# Side-chain changes in a nanobody modelled against a bacterial DUF4258 domain

The site on this bacterial DUF4258 domain-containing protein poses a mixed chemical problem. Aromatic and branched hydrophobic side chains on its strands lie among lysines, arginines and glutamates. A binder has to cover the nonpolar patches while leaving the neighboring charges either paired or open to water.

Target sequence: MKIQYSKHALAKIEERKIDKTLIERVLINAELTFYDIVNRTFVGISKVKIQEFETNLVVVYTKSEENFKIVTVYPCKNIEKEIKAKEKNRWIRI

Starting nanobody (VHH), 122 residues: QVQLQESGGGSVQAGGSLKLSCAASGRTSDISVMGWFRQAPGQDREFVATISRDGSTKYADSVKGRFTISRDNAKNTGYLQMNSLKPEDTAVYYCAAFIKSRSSKFNPYRYWGQGTQVTVSS

Co-folded model of the target and the binder:
């Protein structure tokens, strides 16, 4: 398994102080997975703790066989609202 | 693990209808979502429609009301009924299958068919 990070993803990881091991856990075993028909990317979501706070980590990535490229990552506290908004017209639940 | 075979493409006049089929073989029990995408010359492959195992559907705005996706789980086959066809629907149509893998190593995966040409003349 090879994981590459875009420049944008690396900046978000540093800005938000996200541990890369959390990102890897989402890639391996996401609680929820979607396909984004607009960006043509996969979206993995899992609950995590970042700096003592419970949140949801959203990992946006492309995949070719066992090669992953992380496009962006972001924490999302109200994941139900995010899913409802995105499922309406762009996220397909897998 | 999964092979997809499209059929039903061809040429029709504007206003006509076609029905595409996609027969899946292999590990078909792992298929979570079946779908159709299309690619016109010089453009990126674009979303047309998807259907989940429970029958839930999504459509691109450009095809809503004209196209209907369905699946027959017993035959492991997906269908795209295309009505009121327009010249802008001309493209190669690709069947897609999205796999929900139990292995974290292969999570998630998508398979494509070889594509079938649809040509709509005015």
């Amino acid at each position: 398994m090879k994981i590459q990070y875009s420049k944008h993803a690396l900046a978000k990881i540093e800005e938000r102080k996200i541990d890369k091991t959390l990102i890897e856990r989402v890639l391996i075993n996401a609680e929820l997975t979607f396909y984004d028909i607009v960006n043509r990317t996969f979206v993995g979501i899992s609950k995590v703790k970042i700096q003592e706070f419970e949140t949801n980590l959203v990992v946006v990535y492309t995949k070719s066989e066992e090669n992953f490229k992380i496009v962006t990552v972001y924490p999302c506290k109200n994941i139900e609202k995010e899913i409802k908004a995105k499922e309406k017209n762009r996220w397909i639940r897998i | 693990q999964v092979q997809l075979q499209e059929s039903g493409g061809g040429s029709v006049q504007a206003g006509g209808s076609l029905k595409l089929s996609c027969a899946a073989s292999g590990r078909t029990s792992d298929i979570s979502v079946m779908g159709w995408f299309r690619q016109a010359p010089g453009q990126d492959r674009e979303f047309v429609a998807t259907i989940s195992r429970d029958g839930s559907t999504k459509y691109a705005d450009s095809v809503k009301g004209r196209f209907t996706i369905s699946r027959d789980n017993a035959k492991n086959t997906g269908y795209l009924q295309m009505n009121s066809l327009k010249p802008e629907d001309t493209a190669v149509y690709y069947c897609a299958a999205f796999i929900k893998s139990r292995s974290s190593k292969f999570n998630p995966y998508r398979y494509w068919g070889q594509g079938t040409q649809v040509t709509v003349s005015s």

Residues are numbered sequentially along each chain, without an antibody numbering scheme. Every structure and every effect on binding described here was computed rather than measured.

In the starting model, the nanobody's CDR1 and CDR2 lay against target Ile92 and Ile94, and its framework met target Tyr35, Ile37 and Arg40. CDR3 stretched from target Ile94 across Tyr35 and Phe42 to Lys63 and Glu66. Each trial altered the nanobody and was compared with the best design so far.

## CDR3 and the target's strand face

Trial 1 introduced K105P in CDR3, which was predicted to boost binding. Lys105 had rested against target Glu66 in a salt bridge, whereas Pro105 only grazed target Ile28. The contacts alone did not explain the gain. Proline may have stiffened the loop in a useful shape, and an exposed ion pair is often worth little. The change was carried forward.

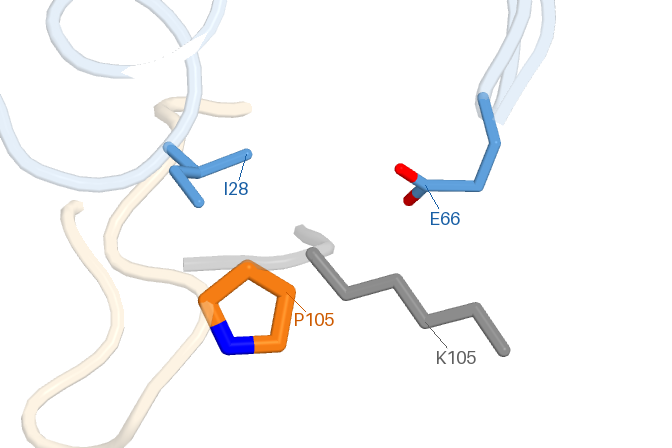
K105P near target Ile28 and Glu66, with the old side chain gray, the new one orange and target residues blue. Dashes in these pictures mark polar contacts in a single prediction; the text goes by what most predictions agree on, which may be fewer bonds.

Trial 2 combined S32N in CDR1 with F98W and Y109F in CDR3, and the variant was predicted to bind worse. Asn32 made weaker contact with target Ile94 than serine had. Trp98 added target Phe42 to the Tyr35 and Ile94 contacts of Phe98. Phe109, lacking a hydroxyl, gave up the tyrosine's hydrogen bond and packing with target Glu66. No single change could be blamed.

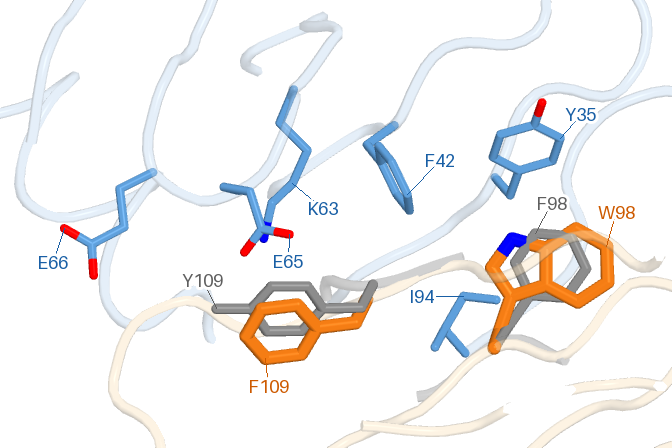
F98W and Y109F with target Tyr35, Phe42, Lys63, Glu66 and Ile94.

In trial 3, Y109S was computed to be unfavorable. Ser109 only brushed target Phe42 and Lys63, and the contacts with Glu66 disappeared. Serine keeps a hydroxyl, but presumably held it too close to the backbone to stand in for tyrosine.

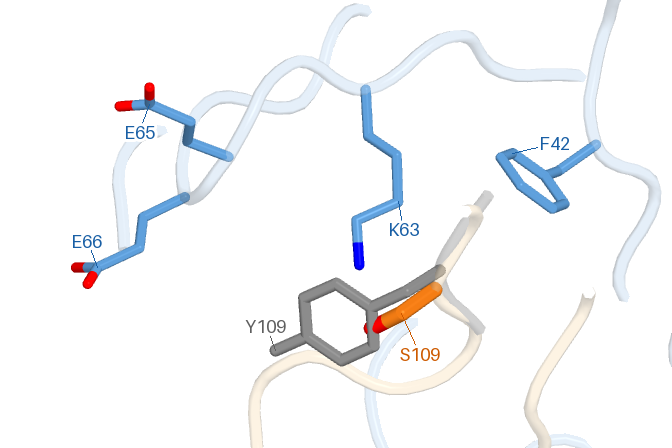
Y109S beside target Phe42, Lys63, Glu65 and Glu66.

F98M, in trial 4, was predicted to diminish binding sharply. Phe98 had lain against target Tyr35 and Ile94, and with methionine the complex could not be modelled reliably. Both residues are hydrophobic, which suggested that the flat, rigid ring mattered as well.

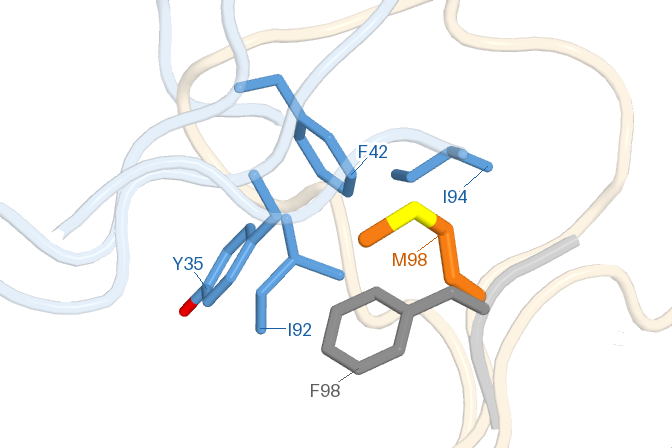
F98M laid onto the earlier design's pose, with target Tyr35, Phe42, Ile92 and Ile94.

Trial 5 joined T50Y in CDR2 to F106L and P108F in CDR3, giving a design predicted to bind far worse. Tyr50 still met target Ile92, but nanobody Lys58 no longer did. Leu106 touched target Met1, Ile28 and Phe68, while the earlier backbone hydrogen bond from this position to Ile28 was lost. Phe108 kept the proline's contacts with target Thr33 and Phe42 but exchanged Tyr61 for Ile94. The bulkier residues may have displaced the loops, although their effects were not separable.

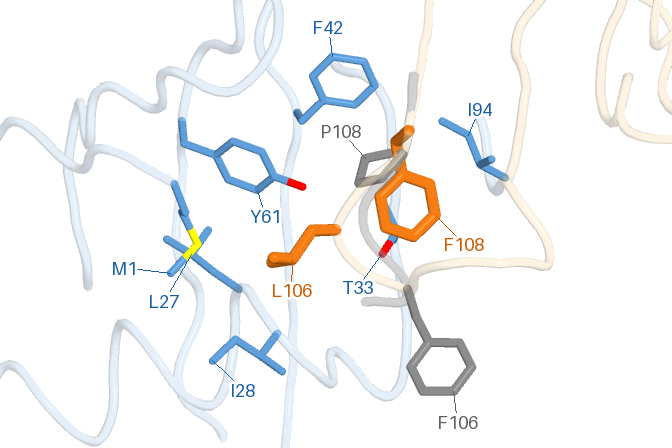
P108F and F106L among target Met1, Ile28, Thr33, Phe42, Tyr61 and Ile94.

For Y109R in trial 6, the computed effect was strongly unfavorable. Arg109 replaced the tyrosine's hydrogen bond to target Glu66 with a salt bridge, but also brought positive charge close to target Lys63. Elsewhere, nanobody Lys58 lost contact with target Ile92. Repulsion from Lys63 plausibly outweighed the new ion pair.

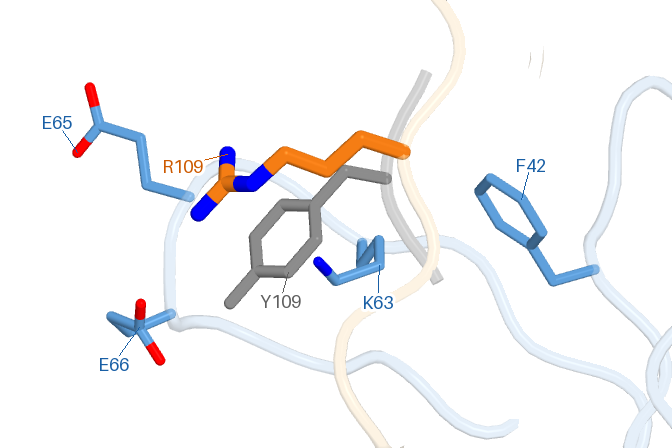
Y109R with target Phe42, Lys63, Glu65 and Glu66.

## The target's C-terminal segment and the adjoining strands

Trial 7 made T50N and K58R in CDR2 together with Y109E, and the set was predicted to diminish binding. Arg58 kept the lysine's hydrogen bond to the backbone of target Glu87 and also reached that of Trp91. However, it left target Ile92, which Asn50 scarcely touched. Glu109 lost the Glu66 contacts and formed no salt bridge with target Lys63. Poorer coverage of Ile92 and the missing tyrosine were both possible causes.

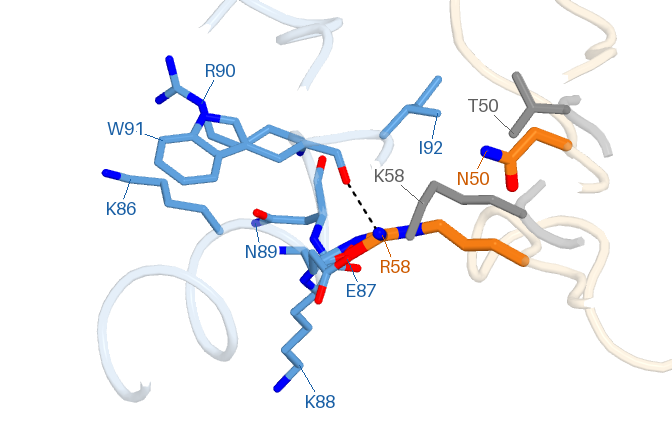
K58R and T50N near target Glu87, Trp91 and Ile92.

With P108K, in trial 8, the nanobody was predicted to bind much worse. Pro108 had nestled against target Thr33, Phe42 and Tyr61, with its backbone hydrogen-bonded to Lys63. The lysine variant yielded no dependable binding arrangement. A long, charged side chain probably suited neither this largely nonpolar spot nor the nearby positive charge.

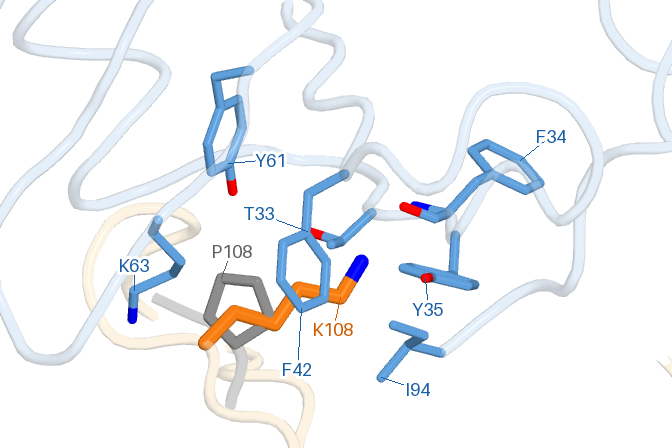
P108K laid onto the earlier design's pose, with target Thr33, Phe42, Tyr61 and Lys63.

Trial 9 tested T50I, which was computed to be unfavorable. Isoleucine rested on target Ile92 just as threonine had, so the contacts offered no explanation. Added hydrophobicity was not enough to help at this position.

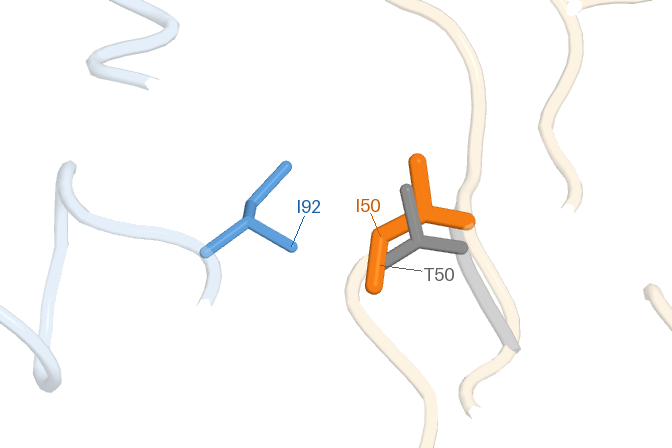
T50I beside target Ile92.

The S32V change of trial 10 was predicted to boost binding. Val32, in CDR1, met target Ile94 as serine had, and nanobody Lys100 gained a hydrogen bond to the Ile94 backbone. A small, branched, nonpolar side chain was likely a better match for the isoleucine than a hydroxyl. The design carrying K105P and S32V became the best design so far.

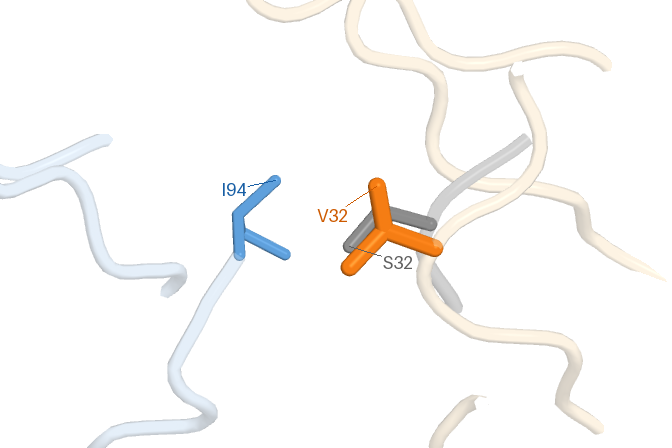
S32V beside target Ile94.

## CDR3 between the target's Ile28 and Ile94

In trial 11, P108A was predicted to diminish binding. In the best design so far, Pro108 touched target Thr33, Phe42 and Ile94. Alanine retained only Phe42 and the backbone hydrogen bond to target Lys63, and the bond from nanobody Lys100 to Ile94 was also lost. The proline ring appeared to fill this space while holding the loop in shape.

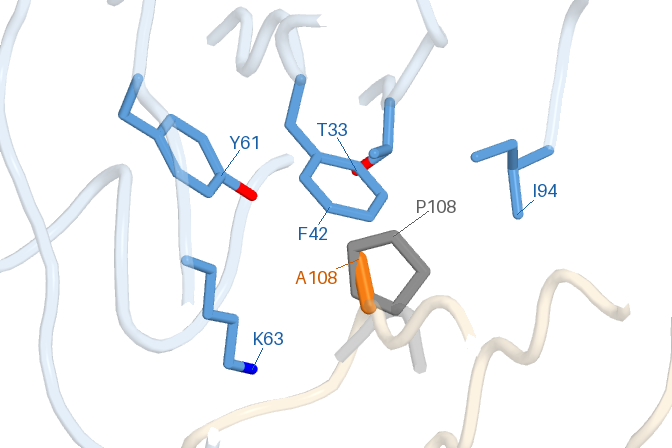
P108A with target Thr33, Phe42, Tyr61, Lys63 and Ile94.

Trial 12 introduced R110H in CDR3, and the variant was predicted to bind worse. Arg110 had both lain against target Tyr35 and hydrogen-bonded to it, whereas His110 touched Phe42 instead. The shorter side chain presumably could not reproduce arginine's hold on the tyrosine.

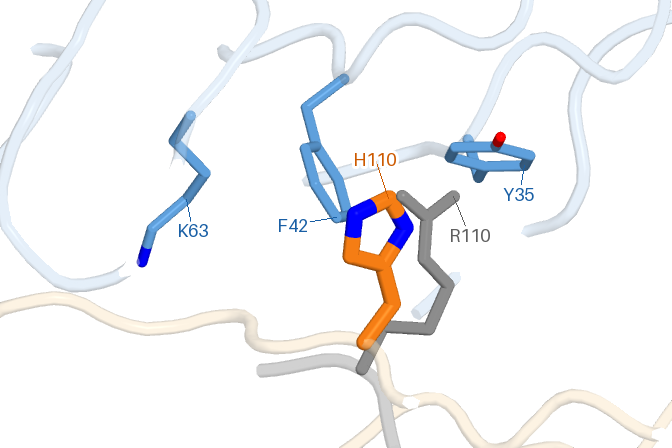
R110H near target Tyr35, Phe42 and Lys63.

K100R, P108A and Y109S, combined in trial 13, were computed to be unfavorable. Arg100 kept the lysine's contacts with target Ile94 and added a hydrogen bond to the backbone of target Ala30. Ser109 hydrogen-bonded to target Lys63, but Ala108 again lost Thr33 and Ile94. P108A and Y109S had each lowered predicted binding alone, so the result said little about the arginine.

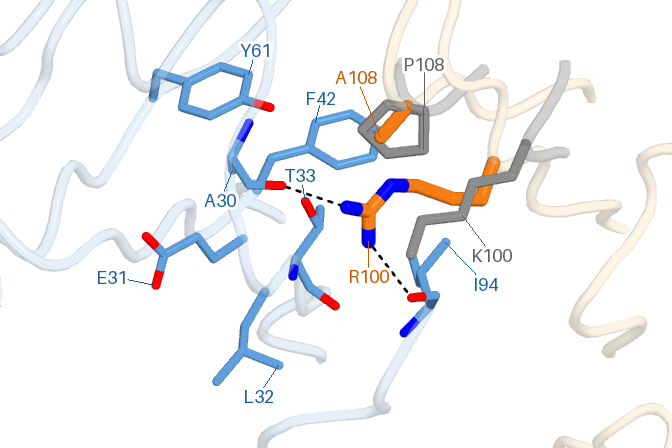
P108A and K100R with target Ala30, Thr33, Phe42, Tyr61 and Ile94.

Trial 14 made F106P, which was predicted to diminish binding. In the best design so far, Phe106 contacted target Met1, Ile28, Glu66 and Phe68, and its backbone hydrogen-bonded to Lys63. Pro106 merely skimmed Ile28, and the salt bridge between nanobody Asp44 and target Arg40 was lost too. A second proline directly after Pro105 may have overconstrained the loop.

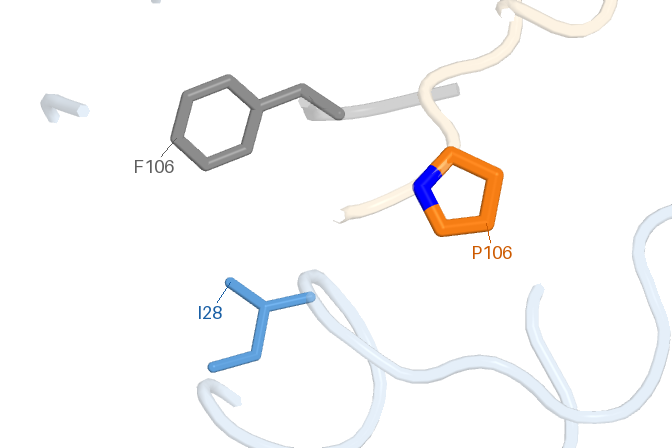
F106P beside target Ile28, with the old binder laid onto the new pose.

Trial 15 brought together V32A, P108M and Y109L, and the design was predicted to bind far worse. No trustworthy complex emerged, so new contacts could not be assigned. The changes removed both the valine and the proline that had flanked target Ile94, along with the tyrosine near Lys63, but their individual costs were unknown.

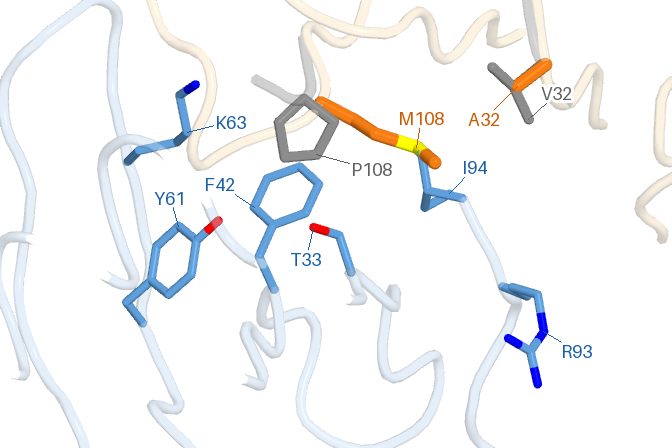
P108M and V32A laid onto the earlier design's pose, with target Thr33, Phe42, Tyr61 and Ile94.

Y109R was tried again in trial 16, now with Val32 present, and was computed to be unfavorable. Tyr109 made only glancing contact with target Lys63 in this model. Arginine once more placed like charges together there, this time without a salt bridge to Glu66. Framework contacts with target Tyr35, Arg40 and Ile92 were also lost. The repeated result supported the inference that positive charge was poorly suited to this position.

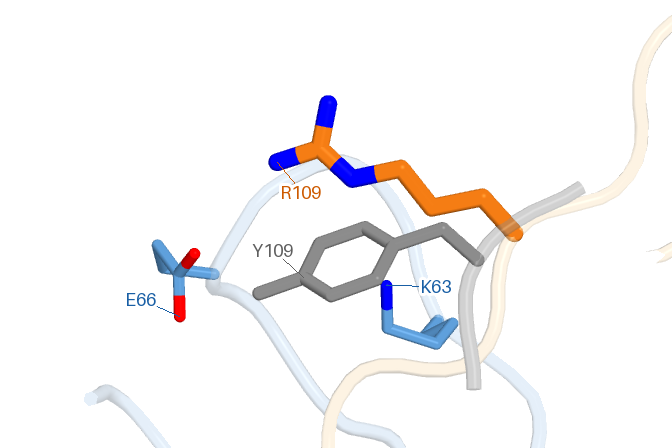
Y109R near target Lys63 and Glu66.

Trial 17 combined K100R, F106K and N107I in CDR3, and the nanobody was predicted to bind better. Arg100 stayed against target Ile94, exchanged the lysine's hydrogen bond there for bonds to Thr33 and the Ala30 backbone, and also packed against Thr33. Lys106 gave up the phenylalanine's contacts, but its backbone hydrogen-bonded to target Asn29 and the Ile28 backbone. Ile107 settled against target Ile28 and Phe68, whereas asparagine had hardly engaged the target. Nanobody Ser104 also gained a hydrogen bond to Asn29.

Position 107 thus seemed to take over part of the hydrophobic role of position 106, although no change could be credited alone. All three were carried forward.

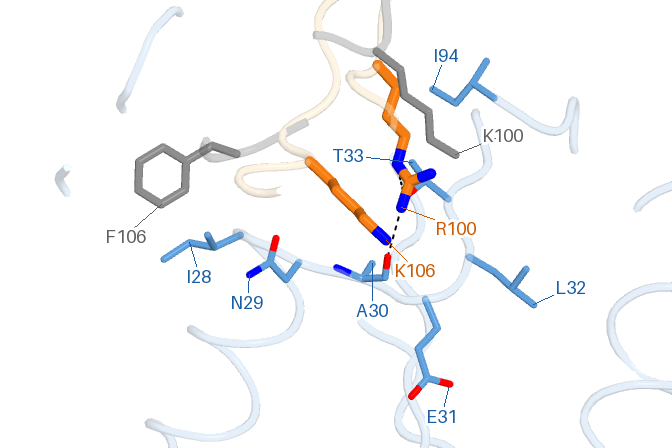
F106K and K100R with target Ile28, Asn29, Ala30, Thr33 and Ile94, with the old binder laid onto the new pose.

In trial 18, I107T was predicted to diminish binding. Threonine kept the contact with target Phe68 but lost Ile28. Both side chains branch near the backbone, so isoleucine's larger nonpolar surface was the likely advantage.

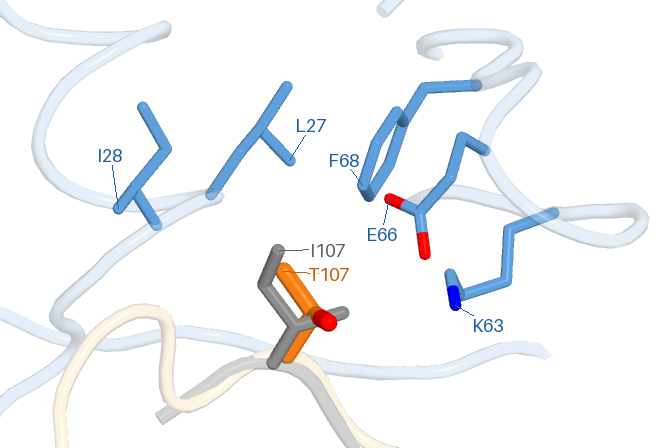
I107T near target Leu27, Ile28, Lys63, Glu66 and Phe68.

The F98N change of trial 19 was computed to be strongly unfavorable. With a small polar amide replacing the ring that lay on target Tyr35 and Ile94, no reliable complex was obtained. Like the methionine result, this pointed to a need for phenylalanine's shape and hydrophobic surface.

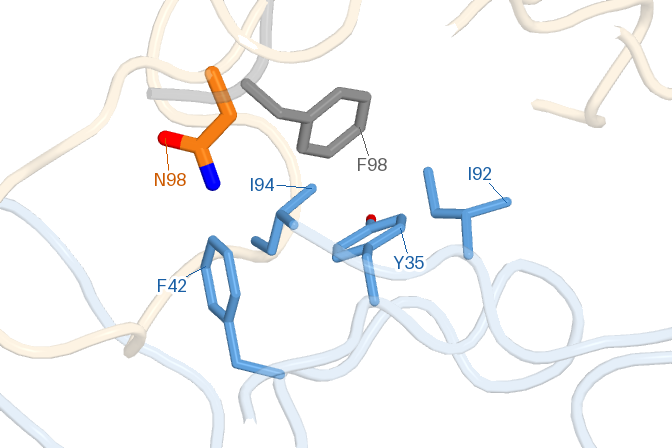
F98N laid onto the earlier design's pose, with target Tyr35, Phe42, Ile92 and Ile94.

## The interface as a whole

The best design overall came from trial 17 and carried S32V, K100R, K105P, F106K and N107I. It was predicted to bind far better than the starting nanobody, and its interface was modelled with confidence.

Final sequence: QVQLQESGGGSVQAGGSLKLSCAASGRTSDIVVMGWFRQAPGQDREFVATISRDGSTKYADSVKGRFTISRDNAKNTGYLQMNSLKPEDTAVYYCAAFIRSRSSPKIPYRYWGQGTQVTVSS

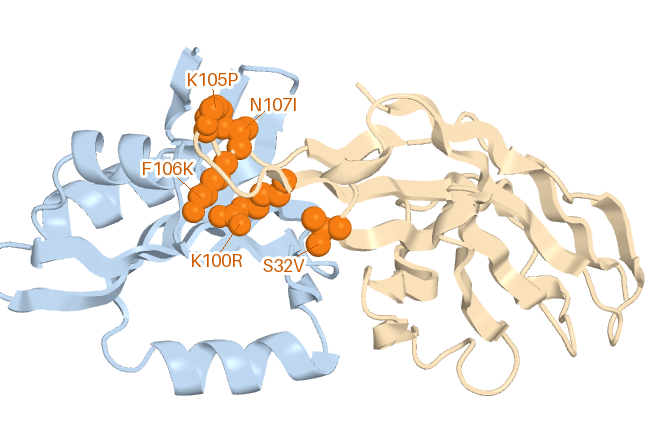
The final complex, with the target pale blue, the nanobody pale orange and the side chains that differ from the start as orange spheres.

The predictions favored well-fitted nonpolar side chains over the target's hydrophobic patches. The clearest preferences were for nanobody Phe98 on target Tyr35 and Ile94, and Pro108 on target Thr33 and Phe42. Valine at position 32 suited target Ile94, and isoleucine at 107 suited target Ile28 and Phe68. Nanobody Thr50 and Lys58 covered target Ile92, and no replacement tried there led to better predicted binding.

Among the polar contacts, the models favored long side chains able to hydrogen-bond, with Arg110 at target Tyr35 and Tyr109 at target Glu66. Arg100 and the backbone of Lys106 engaged target residues 28 to 33, although they were supported only as part of a combination. Proline was favored at 105, even at the cost of a salt bridge, but not at 106.

The predictions argued against removing the ring at 98, replacing the proline at 108, making 107 smaller and more polar, or placing positive charge at 108 or 109 near target Lys63.